# Design review: a nanobody against ribosomal protein bS6

The target is bS6, a protein of the small ribosomal subunit, from Treponema denticola.

Target sequence: MRNYELMTVFPVEEDLYKPGIDALHSILADFGVQIKSEEPFGDRDLAYEIKKKTKGRYVLFNIEADPAKMIELDKRFKLITQMLTYLFVRLED

The site spans a sheet and neighbouring helix and loop residues. Its strands carry hydrophobic Met7, Phe41, Leu60, Leu87, Phe88 and Val89 alongside charged Glu5 and Arg44. Met70, Asp74 and Lys78 are helical, while Tyr48, Leu91 and Glu92 lie in loops.

Starting nanobody sequence: EVQLVESGGGVVQPGGSLRLSCAASGFTFPPIFWYWYRQAAGIERELIASIVFDELTNYVKSVKGRFTISRDNSENTMYLQMNSLRAEDTGLYYCATVSHGPGETFGELHWGQGTLVTVSS

In silico complex, binder last:
């Protein structure tokens, strides 16, 4: 198990945001990922257009996950059509 | 190419203060995740403080209440204010940040060369 920061970005429209974040939570649970914290970072302008959106809702997760499962976890995240983008950062320690 | 340059290290007496800076260049847009690590002689470097955007800060127990991480939204510069310094704070202090390309989903830590802090009586 290793520590990751996971920044996620969703559409600001609630009918897209809620299914997106619900799907994210479900996938994290399926992979046995421990969520240490979940921090909303608000609605912000994107640095560039993503899926025709110019704004995004940022949510930061601090997680513990099995590094061996991260490639498959990434593949599953790519199937969440309501999520605009995300970034895993593997922390040292 | 991303570059990080630490500055502000030096020799200080116990109980003293230092302010470290980390200047970043070569980014297409401002980095979001910023970290301070330190490495004492003979041990692995350790994460001591982090900041996300200019808002969410986290500290390890040994520095909490004495060190303050900060950055300005308009600058590619991060700071570490170190107060009430102790001998065990002696070490090489590294800043780190994350870069990624468009479409990449795994960020990579980039490191500065470090700035030396010596706390001696």
């Amino acid at each position: 198990m290793r520590n990751y920061e996971l920044m996620t970005v969703f559409p600001v429209e609630e009918d897209l945001y809620k299914p997106g974040i619900d799907a994210l939570h479900s996938i994290l649970a399926d992979f046995g990922v421990q969520i240490k914290s979940e921090e909303p970072f608000g609605d912000r302008d994107l640095a560039y257009e993503i899926k025709k959106k110019t704004k995004g809702r940022y949510v930061l997760f601090n997680i513990e996950a099995d590094p061996a499962k991260m490639i498959e976890l990434d593949k599953r995240f790519k199937l969440i059509t309501q999520m605009l983008t995300y970034l895993f950062v593997r922390l040292e320690d | 190419e991303v570059q990080l340059v630490e500055s502000g290290g030096g020799v200080v007496q116990p109980g003293g203060s230092l302010r470290l800076s980390c200047a970043a260049s070569g980014f297409t847009f401002p980095p979001i995740f910023w970290y301070w690590y330190r490495q004492a002689a003979g041990i692995e470097r350790e994460l001591i403080a982090s900041i996300v955007f200019d808002e969410l800060t986290n500290y390890v127990k040994s520095v909490k209440g004495r060190f303050t991480i900060s950055r300005d939204n308009s600058e590619n510069t991060m700071y570490l204010q170190m107060n009430s310094l102790r001998a065990e704070d002696t070490g090489l202090y590294y800043c780190a940040t994350v870069s990624h390309g468009p479409g990449e989903t795994f960020g990579e830590l980039h490191w500065g060369q470090g700035t030396l802090v010596t706390v001696s009586s």

Numbering runs sequentially along each chain and follows no antibody scheme. All structures and outcomes here are computed, and none is measured. Each step makes replacements in the binder and is compared with the reference, the best design up to that point.

## Step 1: Phe53→Leu

Phe53, in CDR2, rests against target Phe41, Arg44 and Tyr58. With leucine, predicted binding is essentially unchanged, and the starting design remains the reference. Leucine loses the contact with Arg44 but keeps both aromatic neighbours, suggesting that a ring is optional here.

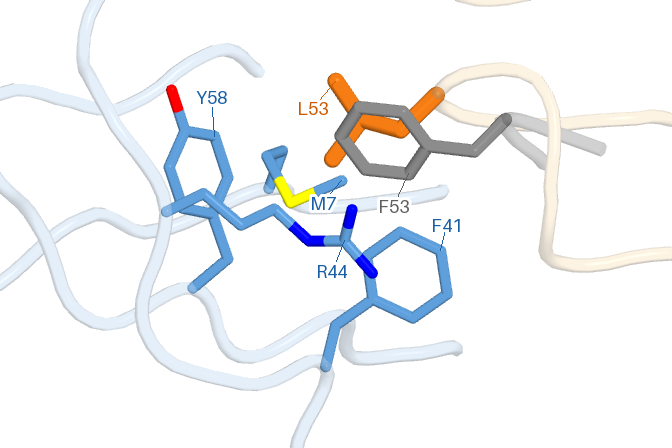
Phe53→Leu with target Met7, Phe41, Arg44 and Tyr58; close-ups show the old side chain in gray, the new one in orange and target residues in blue. The close-ups each come from a single predicted structure, whose polar contacts are dashed; the description keeps to bonds found in a majority of the models.

## Step 2: Thr105→Ser

Thr105, in CDR3, hydrogen-bonds to target Asp74, touches Tyr86 and pairs its backbone with that of Phe88. The predicted effect is neutral, so the replacement is not kept. Serine retains these contacts and adds hydrogen bonds to target Lys78 and Tyr86, which bring no evident benefit.

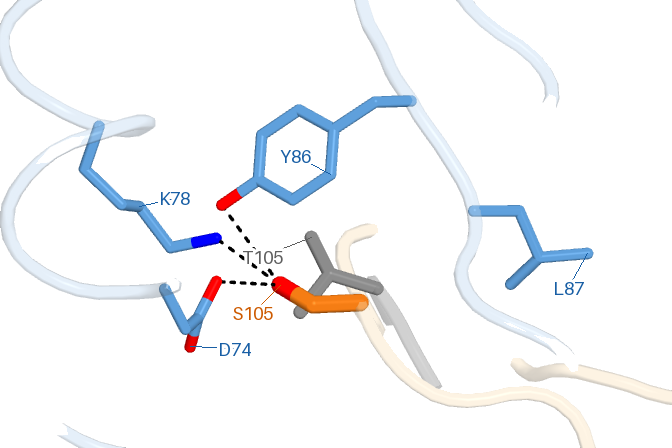
Thr105→Ser with target Asp74, Lys78, Tyr86 and Leu87.

## Step 3: Leu56→Asn, Thr105→Trp and Phe106→Asn

Leu56, in CDR2, touches target Glu39 and Phe41. In CDR3, Thr105 bonds to target Asp74 and the Phe88 backbone, while Phe106 lies against target Met70, Asp74 and Phe88. Predicted binding stays about level, and the reference stands.

The pose, however, changes. Asn106 only grazes target Leu87, and Trp105 gives up the backbone pairing to contact target Val9, Thr85, Tyr86 and Leu87 and hydrogen-bond to Tyr48. Asn56 bonds to target Glu39. The new contacts may offset the lost ones.

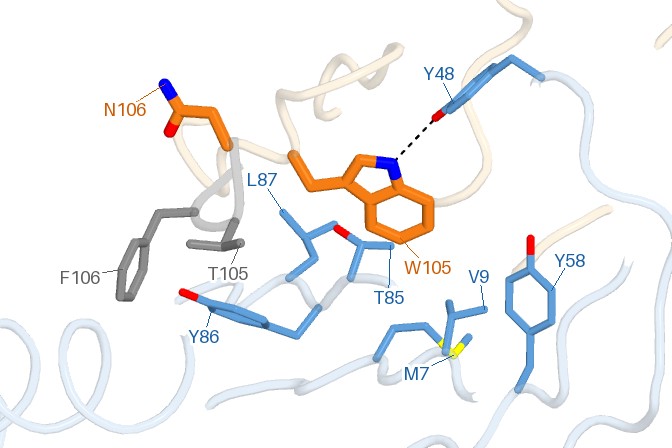
Thr105→Trp and Phe106→Asn, with the old binder laid onto the new pose, near target Val9, Tyr48, Thr85, Tyr86 and Leu87.

## Step 4: Tyr35→Arg, Glu55→Thr and Phe106→Leu

Tyr35 (CDR1) hydrogen-bonds to target Glu5, Glu55 (CDR2) forms a salt bridge with target Arg44, and Phe106 (CDR3) meets target Met70, Asp74 and Phe88. Together the replacements are predicted to weaken binding greatly, and they are dropped. The binder can no longer be placed reliably. Disturbing all three loops may be too much, but their shares of the loss cannot be separated.

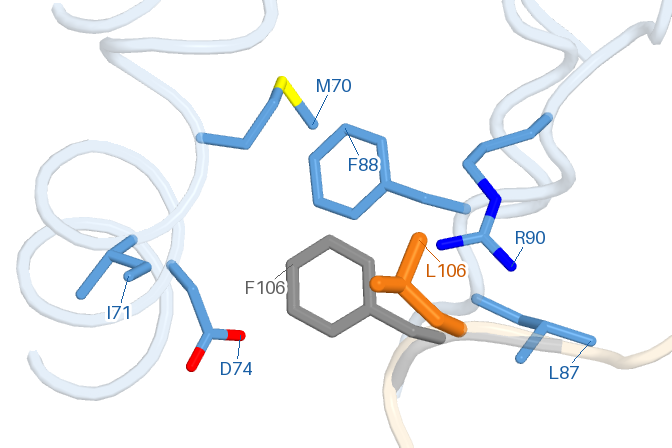
Phe106→Leu with target Met70, Ile71, Asp74 and Phe88.

## Step 5: Val98→Phe

Val98, in CDR3, sits against target Val89. Predicted binding is sharply reduced, so valine stays. The variant has no dependable modelled position on the target. A plausible reason is that the ring cannot fit where the small valine does.

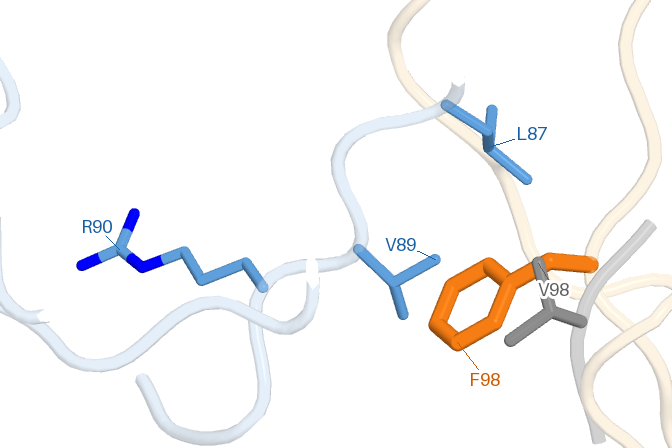
Val98→Phe with target Leu87, Val89 and Arg90.

## Step 6: Tyr35→Arg

Tyr35, in CDR1, hydrogen-bonds to target Glu5 and also touches Leu91. This replacement alone is expected to hurt and is not adopted. Arginine forms a salt bridge with Glu5 but loses Leu91, while binder Phe33 and Trp111 lose target Val89 and Glu92, respectively. The charge pair apparently fails to repay the lost packing.

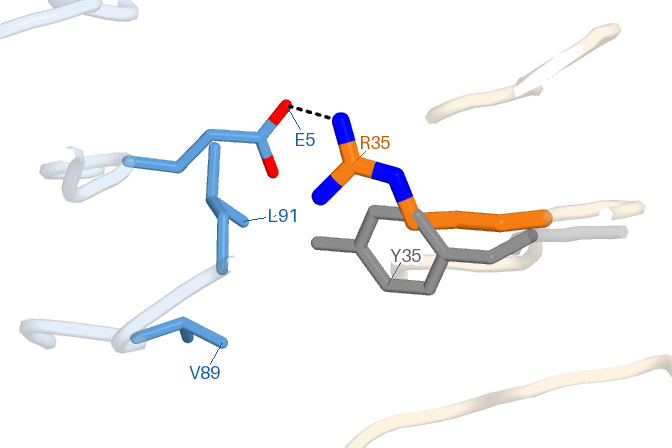
Tyr35→Arg with target Glu5, Val89 and Leu91.

## Step 7: Val52→Thr

Val52, in CDR2, contacts target Phe41 and Leu60. The predicted effect is strongly negative, and the reference is retained. No reliable bound arrangement emerges. Since threonine has nearly the shape of valine, the likely cost is burying a hydroxyl against a hydrophobic patch.

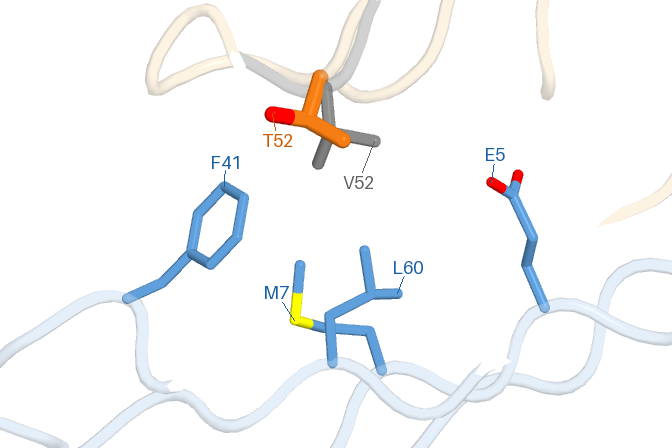
Val52→Thr, with the variant laid onto the earlier design's pose, near target Glu5, Met7, Phe41 and Leu60.

## Step 8: Glu104→Leu

Glu104, in CDR3, only brushes target Tyr86 and Leu87. The variant is predicted to bind better and becomes the reference. Leucine is just as peripheral, while binder Pro102 gains contact with target Tyr48 and binder His100 loses target Leu87. The contacts do not clearly explain the gain, though removing the charge may let the loop settle differently.

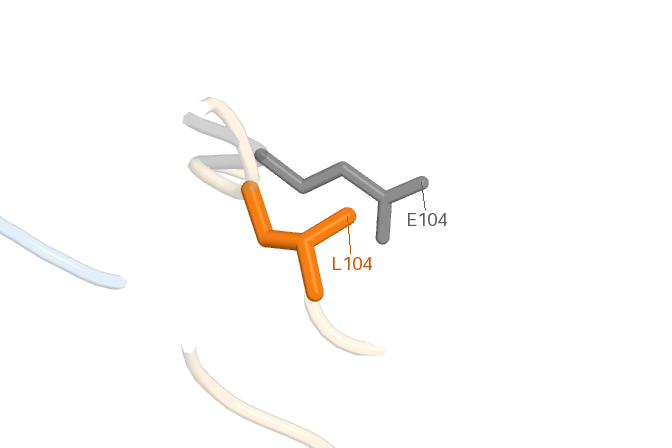
Glu104→Leu, with no target residue near enough to draw.

## Step 9: Pro102→Val

Pro102, in CDR3, leans on target Tyr48. Valine is predicted to weaken binding, so proline is kept. The Tyr48 contact survives, leaving the loss unexplained by contacts. Proline's rigid backbone may help shape the loop.

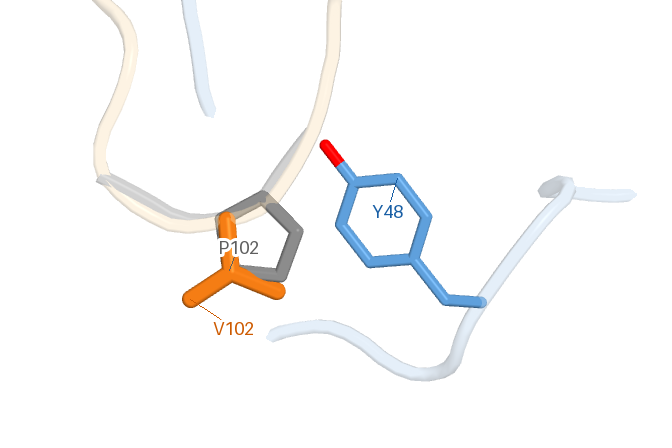
Pro102→Val with target Tyr48.

## Step 10: Leu109→Trp

Leu109, in CDR3, makes only marginal contact with target Val89 and Arg90. Predicted binding is improved, and Trp109 joins Leu104 in the reference.

Tryptophan lies against target Val89 and Leu91 and hydrogen-bonds to the Arg90 backbone. Binder His100 regains target Leu87, and the starting design's salt bridge from framework Arg45 to target Glu92 reappears. The larger ring probably covers surface that leucine cannot reach, while also supplying a hydrogen-bond donor.

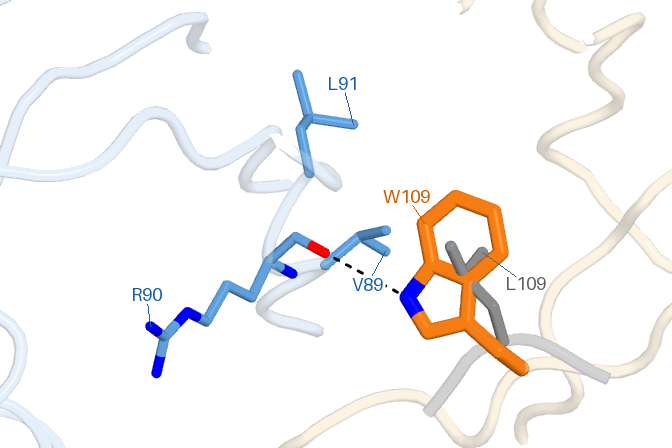
Leu109→Trp with target Val89, Arg90 and Leu91.

## Step 11: Val52→Ile, Leu56→Val and Thr105→Ser

In CDR2, Val52 touches target Phe41 and Leu60, and Leu56 also touches Phe41. In CDR3, Thr105 bonds to target Asp74 and the Phe88 backbone. The predicted effect is positive, and all three replacements are carried forward.

Ile52 keeps both partners, Val56 has no steady contact, and Ser105 adds hydrogen bonds to target Lys78 and Tyr86. Isoleucine may fill the hydrophobic patch better, but no single replacement can be credited, and serine alone is neutral in step 2.

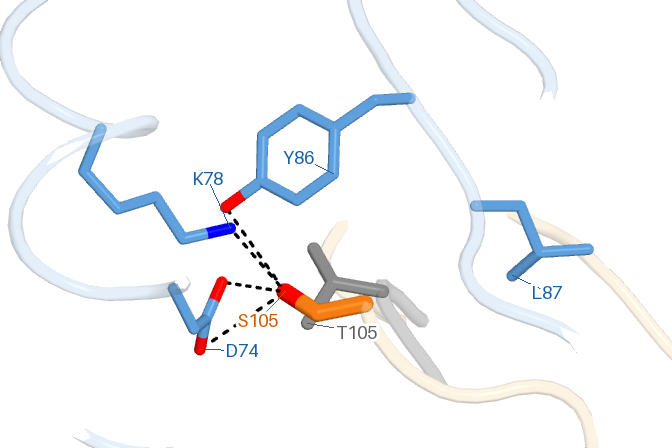
Thr105→Ser with target Asp74, Lys78, Tyr86 and Leu87.

## Step 12: Phe106→Trp

Phe106, in CDR3, sits between the target's helix (Met70, Asp74) and strand (Phe88). With tryptophan, predicted binding is reduced, and the reference holds. The new ring keeps Met70 and Phe88 and reaches target Tyr4, but loses Asp74. Its bulk may force a poorer fit.

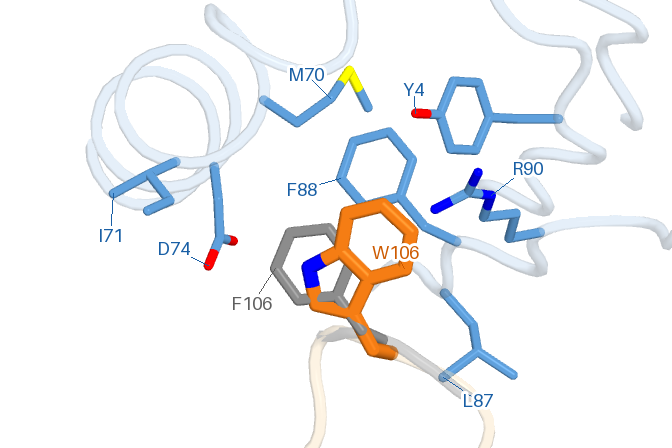
Phe106→Trp with target Tyr4, Met70, Asp74 and Phe88.

## Step 13: Phe106→Lys

Lysine takes the place of the same ring beside target Met70, Asp74 and Phe88. The variant is predicted to bind far worse and is set aside. In an altered pose, Lys106 loses all these partners and merely skims target Leu87, while binder Ser105 loses its bond to target Lys78. This largely hydrophobic niche seems unsuited to a charge, despite the nearby Asp74.

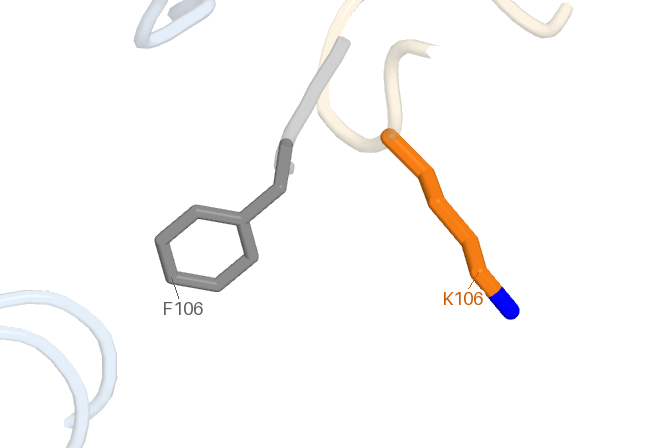
Phe106→Lys, with the old binder laid onto the new pose and no target residue near enough to draw.

## Step 14: Phe106→Pro

Phe106, which contacts target Met70, Asp74 and Phe88, now becomes proline. This is expected to hurt severely, and phenylalanine remains. Proline hardly reaches Phe88 and loses the helix altogether. It is probably too short for the niche and may also distort the neighbouring backbone.

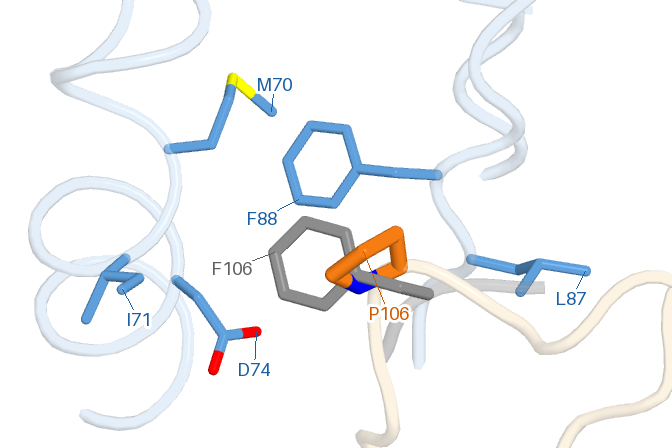
Phe106→Pro with target Met70, Ile71, Asp74, Leu87 and Phe88.

## Step 15: Ser50→His, Gly101→Trp and Trp109→Lys

Ser50, in CDR2, has no consistent target contact. In CDR3, Gly101 grazes target Tyr48, and Trp109 covers target Val89 and Leu91 while bonding to the Arg90 backbone. The combined predicted effect is negative, and none is kept.

His50 hydrogen-bonds to target Glu5, and Trp101 remains peripheral. Lys109 bonds to the backbone of target Arg90 and Leu91 but loses the hydrophobic contacts, while binder Tyr37 and Arg45 lose target Glu92. Losing the ring at 109 may contribute, though this step does not isolate it.

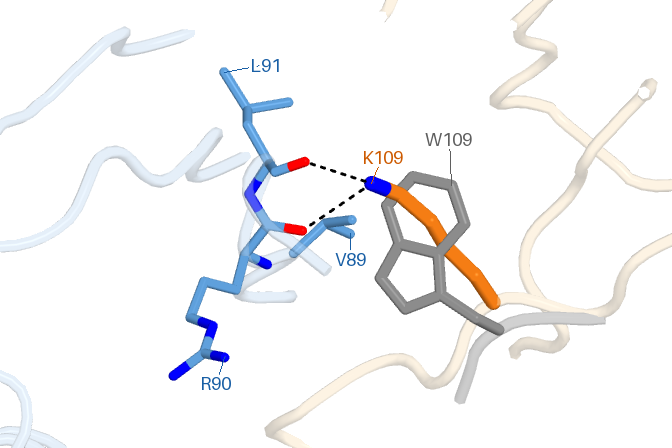
Trp109→Lys with target Val89, Arg90 and Leu91.

## Step 16: Ser105→Met

Ser105, in CDR3, hydrogen-bonds to target Asp74, Lys78 and Tyr86. Methionine is predicted to weaken binding greatly, so serine stays. It keeps the backbone pairing with target Phe88 and touches Asp74 and Tyr86, but the side-chain hydrogen bonds vanish. In this pose, it probably covers polar groups without offering them a partner.

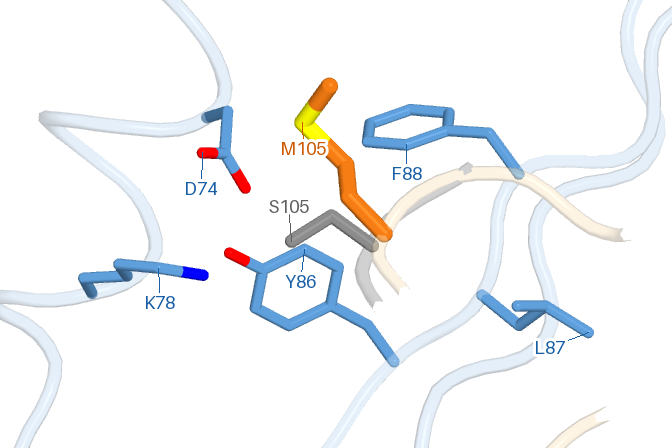
Ser105→Met with target Asp74, Lys78, Tyr86 and Phe88.

## Step 17: Phe53→Leu

In the current reference, Phe53 of CDR2 still contacts target Phe41, Arg44 and Tyr58. Predicted binding is about the same with leucine, and the reference is not replaced. Leucine keeps all these partners, so an aliphatic side chain appears sufficient.

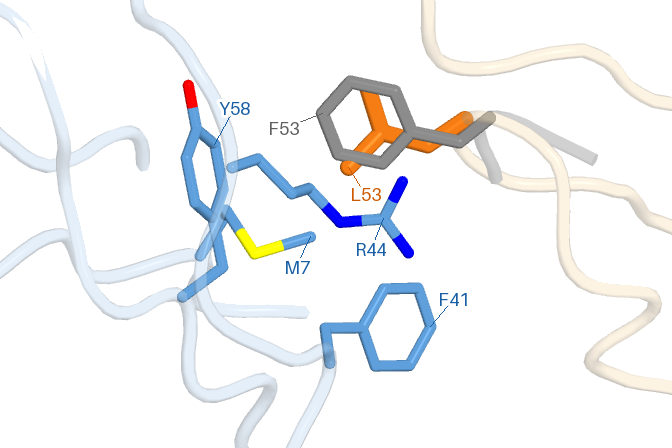
Phe53→Leu with target Met7, Phe41, Arg44 and Tyr58.

## The resulting design

The best design is the reference from step 11, carrying Val52→Ile, Leu56→Val, Glu104→Leu, Thr105→Ser and Leu109→Trp. It is predicted to bind far better than the start, and its interface is modelled with confidence.

Final sequence: EVQLVESGGGVVQPGGSLRLSCAASGFTFPPIFWYWYRQAAGIERELIASIIFDEVTNYVKSVKGRFTISRDNSENTMYLQMNSLRAEDTGLYYCATVSHGPGLSFGEWHWGQGTLVTVSS

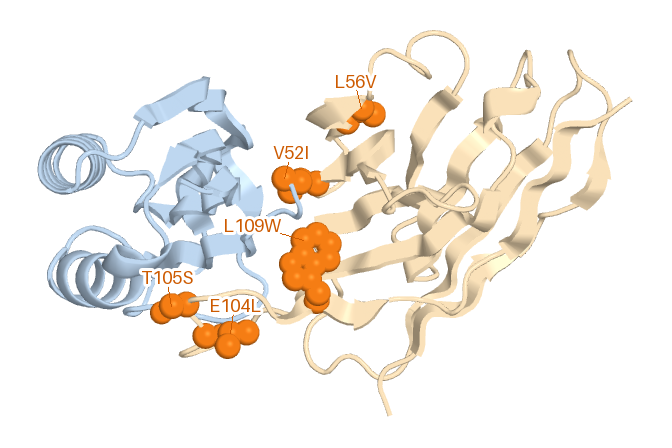
The whole final complex, with the target in pale blue, the binder in pale orange and side chains that differ from the start as orange spheres.

## What this target wants from a binder

The predictions favor a CDR3 whose backbone pairs with target Phe88 through binder positions 105 and 107. In this pose, position 105 suits serine or threonine facing target Asp74, and position 106 suits phenylalanine against target Met70 and Phe88. Trp105 with Asn106 is tolerated within a combined replacement that changes the pose, but brings no gain. The loop also does best with compact Val98, Pro102, leucine over glutamate at 104, and Trp109 across target Val89 and Leu91.

Elsewhere, the predictions favor valine or isoleucine at binder position 52 against target Phe41 and Leu60, phenylalanine or leucine at binder position 53, and binder Tyr35 beside target Glu5. Salt bridges from binder Glu55 to target Arg44 and from binder Arg45 to target Glu92 are present, though neither is tested alone.

The replacements to avoid are those expected to hurt on their own: polar threonine at 52, bulky phenylalanine at 98, arginine at 35, valine at 102, methionine at 105, and tryptophan or especially lysine or proline at 106.